# Tuning an antibody Fv against a Bacillota helix-turn-helix protein

Target, a helix-turn-helix protein from Bacillota: MNKNYIQIIRELREDNDYTQQQIAEKLGTSQTMYARYERGASELPIRHLIALSKLYGVSTDYILGLSKSK

Starting Fv: VH: QVQLQQSGAEVKKPGESLKISCKGSGYTFTSYAIGWVRQMPGKGLEWMGIIFPGDSDTRYSPSFQGQVTISADKSISTAYMQWSSLKASDTAMYYCARVKYRRVEDGYLFIPNKENIWGQGTMVTVSS VL: DIQMTQSPSTLSASVGDRVTITCRASQSVGAKVAWYQQKPGKAPKLLIYQASFLQSGVPSRFSGSESGTEFTLTISSLQPDDFATYYCQQLYDLPFTFGQGTKLEIK

A model of the two together, with the target as the first chain:
């Protein structure tokens, strides 16, 4: 099993030079809530997993660490 | 300051060769791709191709495959486009643009963020 | 190749108008769409990246949105400086195709 999704969504955000606030706005959530996803304090909902997959143009399996292919 | 500086305007005759340049500065040249865009007078933007200097890889739009050569010299952080025999229809503005990417197992993941900057353009005029 | 169908080709509007320009991708491109403004003799200027994020230095009257494969650039209150040609581009997969452009003419 590869990186967990917390590390992967952080790396995708940092690669794209987005702030947590910018991603939170795209997802329709607060920056505070998004920060909890990235530190593992709250589990990422499936609706947000789907939205991040679309935003970054990668599969949900890539985000979940189930595939090294995008 | 990240910049893409393109070579100066060119006036050429049909049949002549030409090599134009795009020099990257202010960043690690081999960490980004350089794309090329054509704009014919009064027309829209056309994607021509892209080079990945750090991966020794070049990809062309089908319309431009075999029409131009895209290359780079990593030692001087410069990408090039060249024609072996110019035609009047090559008259256009040519832009280079930086493209951020990450290598993944099945190719490239493109990261079209605010770092995708453009050169100022090189006007190429080909006339008898 | 992914087609980007941009409309309208030409748009005439008055200062203060709300204008919209649309691009439709021929397949899913995620959010990997950029919008550019180009004035005569100048390189294209990035306005919007990732469909909806505003580039630094771009006035807040510009915004971008998406629904499925349809992408929209909006200018909420048109200013004289906004006279230009606008292009969308997908950056999901090579070749990174552009829309045909929209010439915005201010009445």
């Amino acid at each position: 099993m590869n990186k967990n999704y917390i590390q992967i969504i952080r790396e995708l955000r940092e690669d794209n030079d987005y702030t947590q606030q910018q991603i939170a706005e795209k997802l329709g959530t607060s920056q505070t809530m998004y920060a909890r996803y990235e530190r593992g304090a709250s589990e990422l909902p499936i609706r947000h997993l789907i939205a991040l997959s679309k935003l970054y143009g990668v599969s949900t399996d890539y985000i979940l660490g189930l595939s090294k292919s995008k | 300051q990240v910049q893409l500086q393109q070579s100066g305007a060119e006036v050429k005759k049909p049949g002549e060769s030409l090599k134009i340049s795009c020099k990257g500065s202010g960043y690690t040249f081999t960490s980004y791709a350089i794309g090329w865009v054509r704009q014919m007078p009064g027309k829209g933007l056309e994607w021509m191709g892209i080079i990945f200097p750090g991966d020794s890889d070049t990809r062309y739009s089908p319309s431009f495959q075999g029409q131009v050569t895209i290359s780079a010299d990593k030692s001087i952080s410069t990408a090039y486009m060249q024609w072996s025999s110019l035609k009047a229809s090559d008259t256009a503005m040519y832009y280079c643009a930086r493209v951020k990417y990450r290598r993944v197992e099945d190719g490239y993941l493109f990261i079209p963020n605010k770092e995708n900057i453009w050169g100022q353009g090189t006007m190429v005029t080909v006339s008898s | 190749d992914i087609q980007m169908t941009q409309s309208p080709s030409t748009l005439s509007a008055s200062v203060g108008d709300r204008v919209t320009i649309t691009c439709r991708a021929s397949q899913s491109v995620g959010a990997k769409v950029a919008w550019y403004q180009q004035k005569p003799g100048k390189a294209p200027k990035l306005l919007i990246y990732q469909a909806s994020f505003l580039q630094s230095g771009v006035p807040s009257r510009f915004s971008g949105s998406e629904s499925g494969t349809e992408f929209t650039l909006t200018i909420s209150s048109l200013q004289p400086d906004d006279f230009a040609t606008y292009y969308c581009q997908q950056l999901y997969d090579l070749p990174f195709t552009f829309g045909q452009g929209t010439k915005l003419e201010i009445k």

CDR-H3 covers target D15, N16 and D17 at the end of a helix, and reaches over V58 and Y62 to the K68–K70 tail. VL covers Y18, the helical Q22 and K26, and K54–G57. Numbering is sequential along each chain; antibody residues carry VH or VL, and unprefixed residues are the target's. All structures and binding effects here are computed, and none has been measured.

## CDR-H3 and its VL neighbours

VH R102H comes out behind the starting design in the prediction. The CDR-H3 arginine forms a salt bridge with D15, whereas histidine offers a hydrogen bond and packing. VH K114 also loses its salt bridge to D17, though VH N113 gains a hydrogen bond there. Weaker charge pairing is one possible cause, but the contacts don't settle it. The start remains the reference, the best design so far and the base for each new variant.

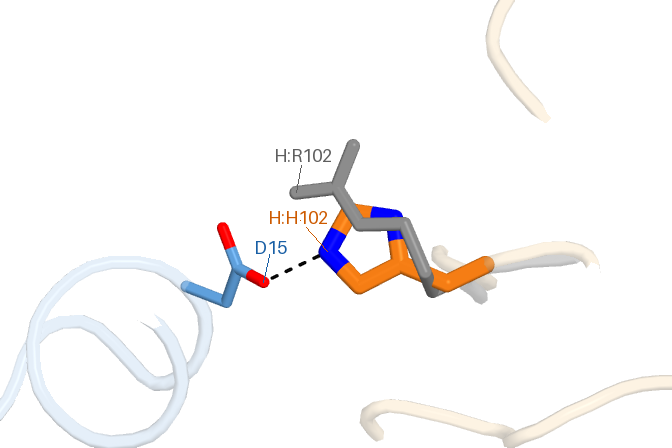
VH R102H beside D15, with the old side chain gray, the new one orange and the target blue. Only one of the repeated predictions is pictured each time, with dashes for its possible hydrogen bonds; the description keeps to bonds found in a majority of the models.

With VH D106E, VH L109F and VL F53G, computed binding goes down sharply. In the reference, VH D106 holds S69 and K70, VH L109 lies against V58 and K70, and VL F53 covers Y18 and Q22. The variant cannot be placed reliably, so crowding by the new phenylalanine and the missing CDR-L2 ring are only guesses at the cause.

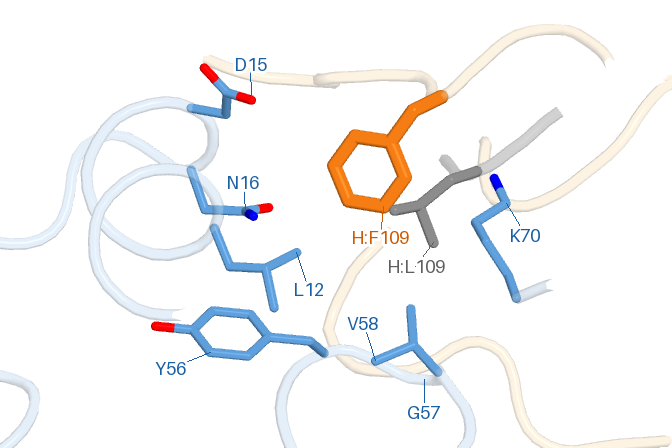
VH L109F with nearby target residues, including L12, V58 and K70.

The combination of VH V99K, VH I111F and VL K32R is computed to be strongly unfavorable. VH 99 makes no lasting contact either way, VH 111 still rests on D15 and N16, and VL 32 still bonds to the Y56 backbone. Elsewhere, hydrogen bonds from VH E105 to S69 and VH N113 to D15 disappear while other contacts form. Larger side chains may shift the loops, but no single culprit emerges.

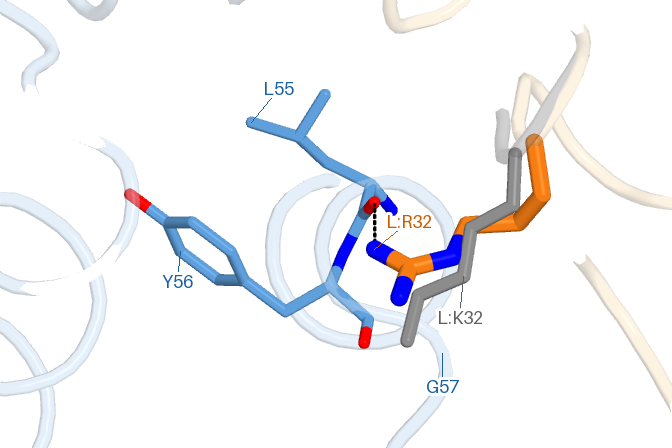
VL K32R beside L55, Y56 and G57.

VH V104A, VH Y108V and VH L109R together fall far behind in the prediction. The original residues grip V58, Y62 and K70, and the variant has no dependable pose to compare. Shrinking two side chains and replacing a leucine with a positive charge near K70 plausibly undermines that packing.

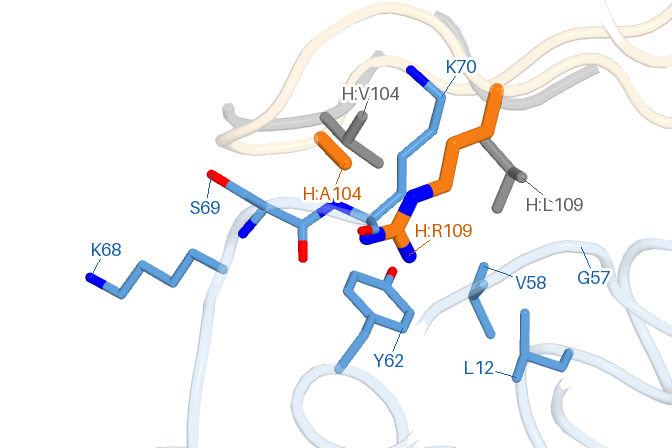
VH L109R and VH V104A laid onto the reference pose, near V58, Y62 and K70.

Pairing VH R102N with VL Y49H leaves computed binding about level. Asparagine swaps the D15 salt bridge for a hydrogen bond, and the framework histidine gives up tyrosine's packing against Y18. Neither original contact looks essential, so lost charge alone seems insufficient to explain VH R102H. The reference stays.

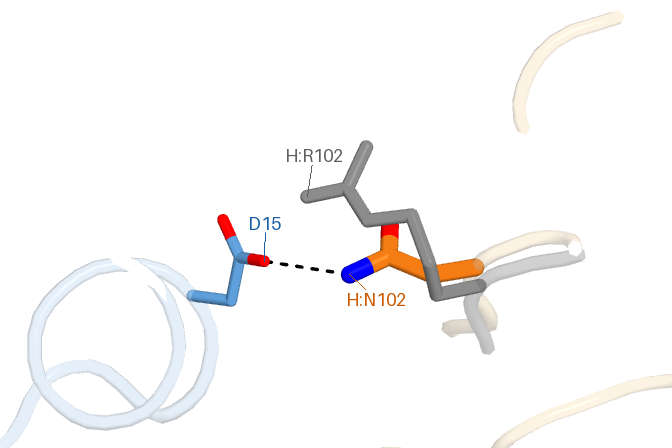
VH R102N beside D15.

## The VL face and the CDR-H3 stem

VL Q50N raises computed binding and becomes the reference. The shorter CDR-L2 amide keeps its hydrogen bond and packing with Y18 but drops the bond to N16. The VH K114–D17 salt bridge and the VL Y92 contact with G57 also go, so the contacts don't explain the gain.

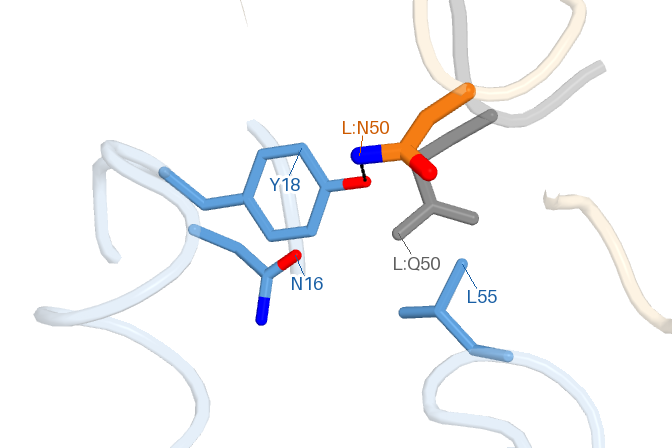
VL Q50N among N16, Y18 and L55.

VH P112G, VL K32L and VL Y49M come out ahead in the prediction, and all three are carried forward. The CDR-L1 leucine packs against Y56, where lysine bonded to the backbone. Methionine leaves Y18, and glycine only grazes N16 and Y18. VH K114 regains its D17 salt bridge and VL Y92 engages G57 and K70, while CDR-H3 loosens around K70. A nonpolar partner for Y56 or a more flexible loop could help, but the effects aren't separated.

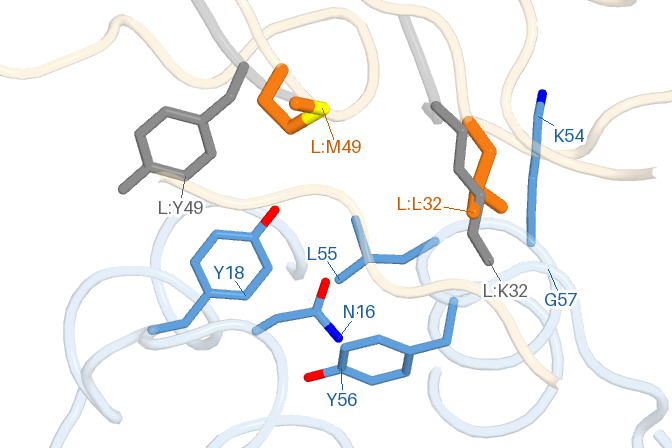
VL K32L and VL Y49M with N16, Y18 and K54–G57.

VL A31L, VL Y92F and VL D93S are computed to be roughly neutral and are not kept. Leucine retains the backbone bond to K54 and adds packing there. In CDR-L3, phenylalanine stays on G57 but loses the K70 bond, and VL 93 remains without a steady partner. Renewed CDR-H3 contacts with K70 may offset that loss.

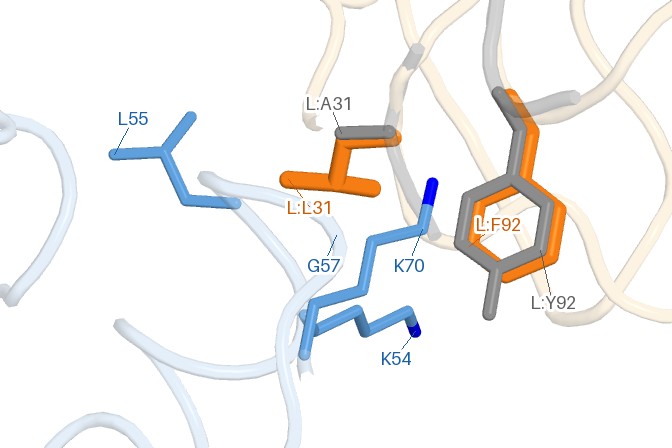
VL A31L and VL Y92F with K54, L55, G57 and K70.

Computed binding goes down with VH Y108I plus VH G112S. Isoleucine gains a backbone hydrogen bond to K70, and serine, like glycine, hardly meets the target. These contacts don't account for the drop; the loop may prefer glycine's freedom or tyrosine's ring.

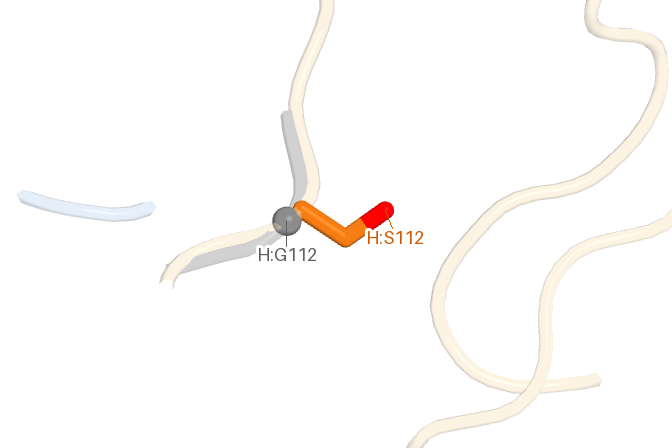
VH G112S, with no target residue close enough to draw.

VH K114P with VL G30N lands far behind in the prediction. Proline removes the D17 salt bridge, and adjacent VH N113 loses its bond to the D15 backbone. The CDR-L1 asparagine gains packing on K54, but VL Y92 releases G57 and K70. Proline may distort the CDR-H3 stem, although replacing the glycine could also cost something.

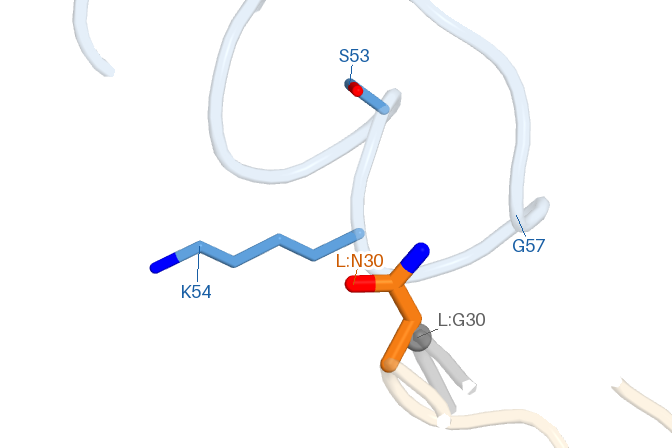
VL G30N near S53, K54 and G57.

## The helical patch and the target's tail

VL A31W with VL F96L is computed to be favorable, and both enter the reference. Alanine's packing reaches only L55, whereas tryptophan spreads across K26, A51, K54 and L55, preserving the K54 backbone bond. A broad ring suits these nonpolar side chains and lysine stems. CDR-H3 also recovers contacts with K70. VL 96 has no steady target contact, but an indirect contribution can't be excluded.

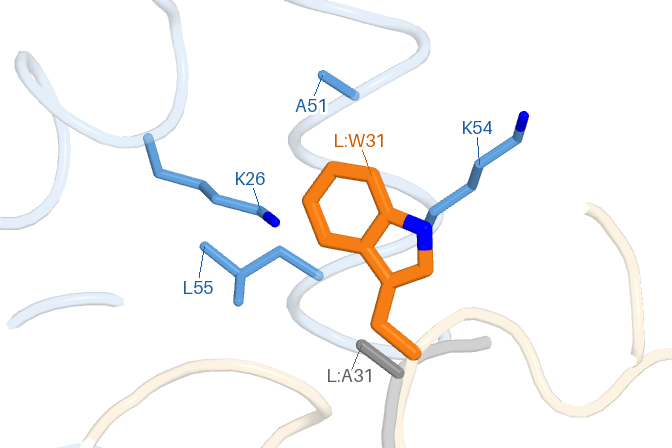
VL A31W beside K26, A51, K54 and L55.

Introducing VH V104W, VH N113R and VL N50F sends computed binding steeply down. Tryptophan extends to V58 and S69, and arginine pairs with D17. However, phenylalanine cannot make the hydrogen bonds to N16 and Y18 that VL N50 has in the current reference, and VH E105 and VH D106 lose contacts with K68 and S69. Stranded polar groups or a displaced loop may outweigh the added packing.

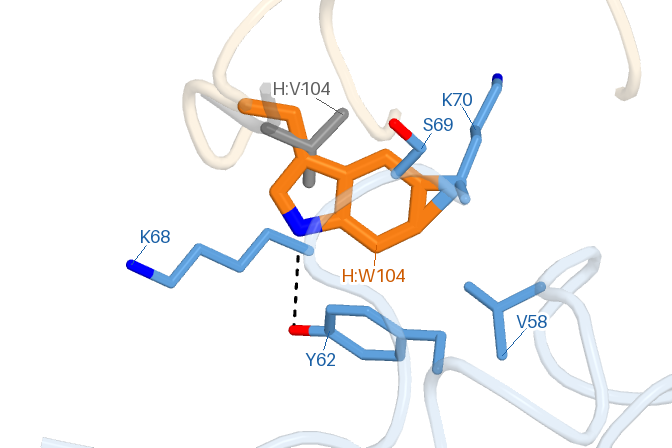
VH V104W with V58, Y62 and K68–K70.

VH V104I alone makes no real difference to computed binding, so valine stays. Isoleucine sits against the same Y62 and K70, while VH L109 slips off K70. An extra carbon appears tolerated but unrewarded.

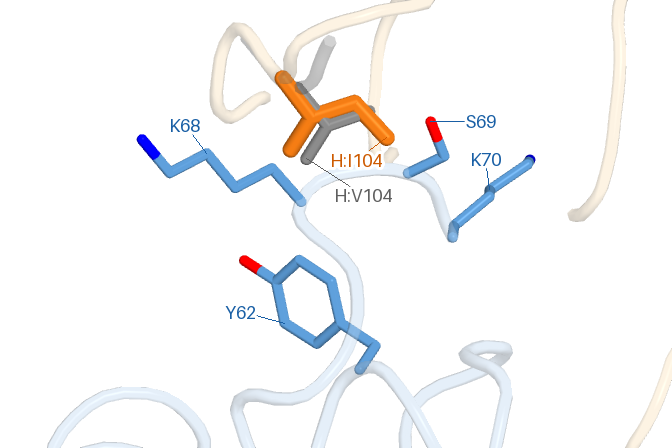
VH V104I with Y62 and K68–K70.

VL W31Q roughly ties with the reference in the prediction, and tryptophan is retained. Glutamine keeps the K54 backbone bond and packing on K54 and L55, but gives up K26 and A51. VL S52 gains a backbone bond to K26, which may compensate. The aromatic ring therefore seems dispensable, a caution against crediting it with the earlier gain.

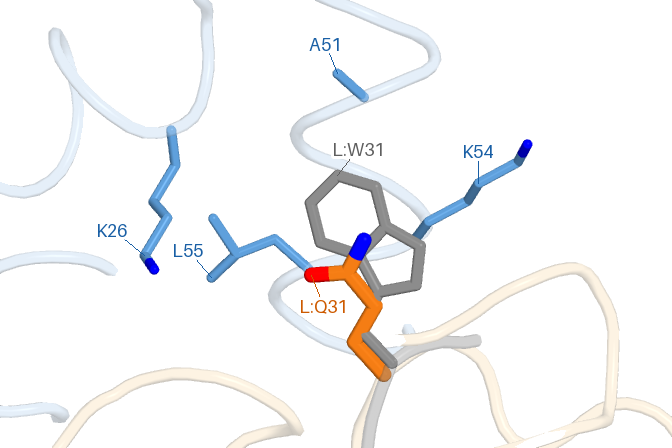
VL W31Q beside K26, A51, K54 and L55.

The variant with VH Y108W, VH K114R and VL N50M is computed to be unfavorable. Tryptophan preserves the backbone bond to K70, but arginine moves from D17 to Y18. Methionine rests on Y18 and L55 without asparagine's hydrogen bonds. This echoes VL N50F and suggests a need for a polar group, though neither mutation is tested alone.

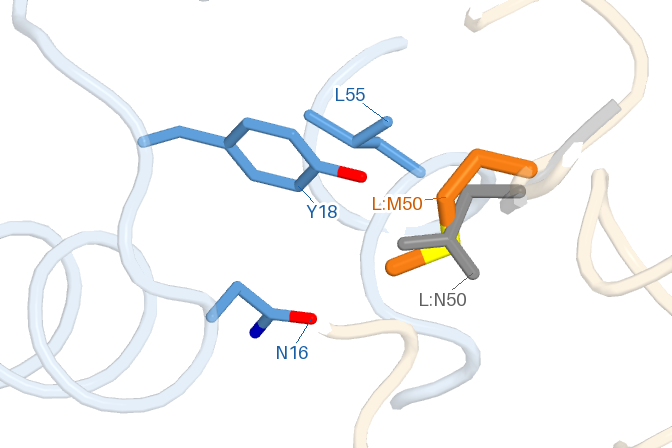
VL N50M among N16, Y18 and L55.

Computed binding holds steady with VL Y92N, which is not adopted. Asparagine loses the packing on G57 but keeps the backbone bond to K70. New salt bridges, from VL E66 to K26 and VL D93 to K70, may make up the difference.

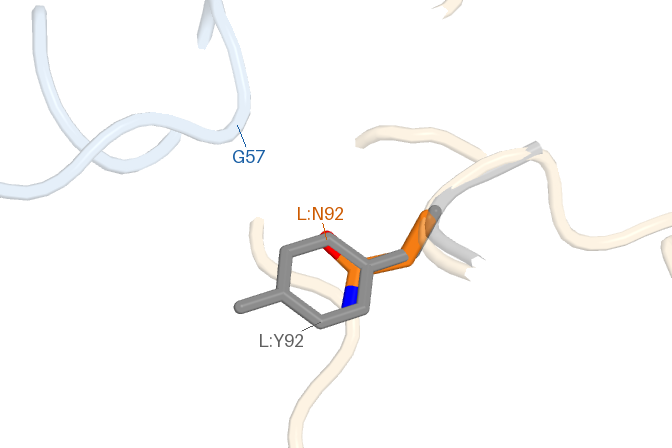
VL Y92N beside G57.

## The whole interface

The best design carries VH P112G and the VL mutations A31W, K32L, Y49M, Q50N and F96L. It comes out far ahead of the start in the prediction, with a confidently modelled interface.

Final Fv: VH: QVQLQQSGAEVKKPGESLKISCKGSGYTFTSYAIGWVRQMPGKGLEWMGIIFPGDSDTRYSPSFQGQVTISADKSISTAYMQWSSLKASDTAMYYCARVKYRRVEDGYLFIGNKENIWGQGTMVTVSS VL: DIQMTQSPSTLSASVGDRVTITCRASQSVGWLVAWYQQKPGKAPKLLIMNASFLQSGVPSRFSGSESGTEFTLTISSLQPDDFATYYCQQLYDLPLTFGQGTKLEIK

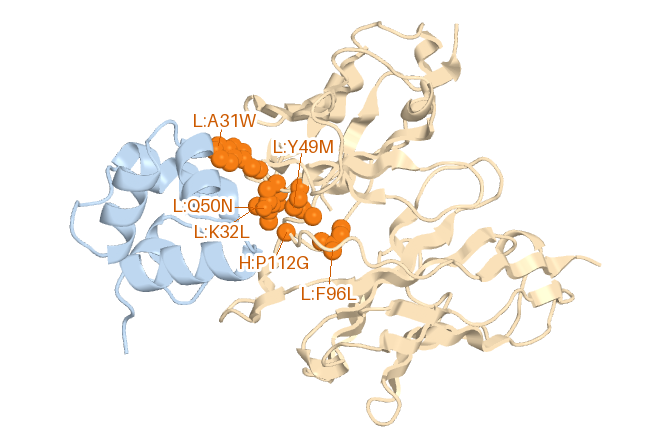
The final complex, with the target pale blue, the binder pale orange and side chains that differ from the start as orange spheres.

Around D15–Y18, the predictions favor polar partners. The clearest case is a short amide at VL 50, the only gain isolated to one mutation. VH K100 and VH K114 hold D15 and D17, while VH 102 appears to accept arginine or asparagine more readily than histidine.

Elsewhere they favor fitted packing: valine or isoleucine at VH 104, leucine at VH 109, and a retained VL F53 over Y18 and Q22. Leucine at VL 32 and glycine at VH 112 belong to one favorable combination. VL 31 can be tryptophan or glutamine, covering K54 and L55 with the backbone bond intact.

The changes to avoid, all inferred from combined mutations, are hydrophobic residues at VL 50, proline at VH 114, an aromatic or charged residue at VH 109, and glycine at VL 53. Extra bulk and extra contacts do not reliably raise predicted binding on this surface.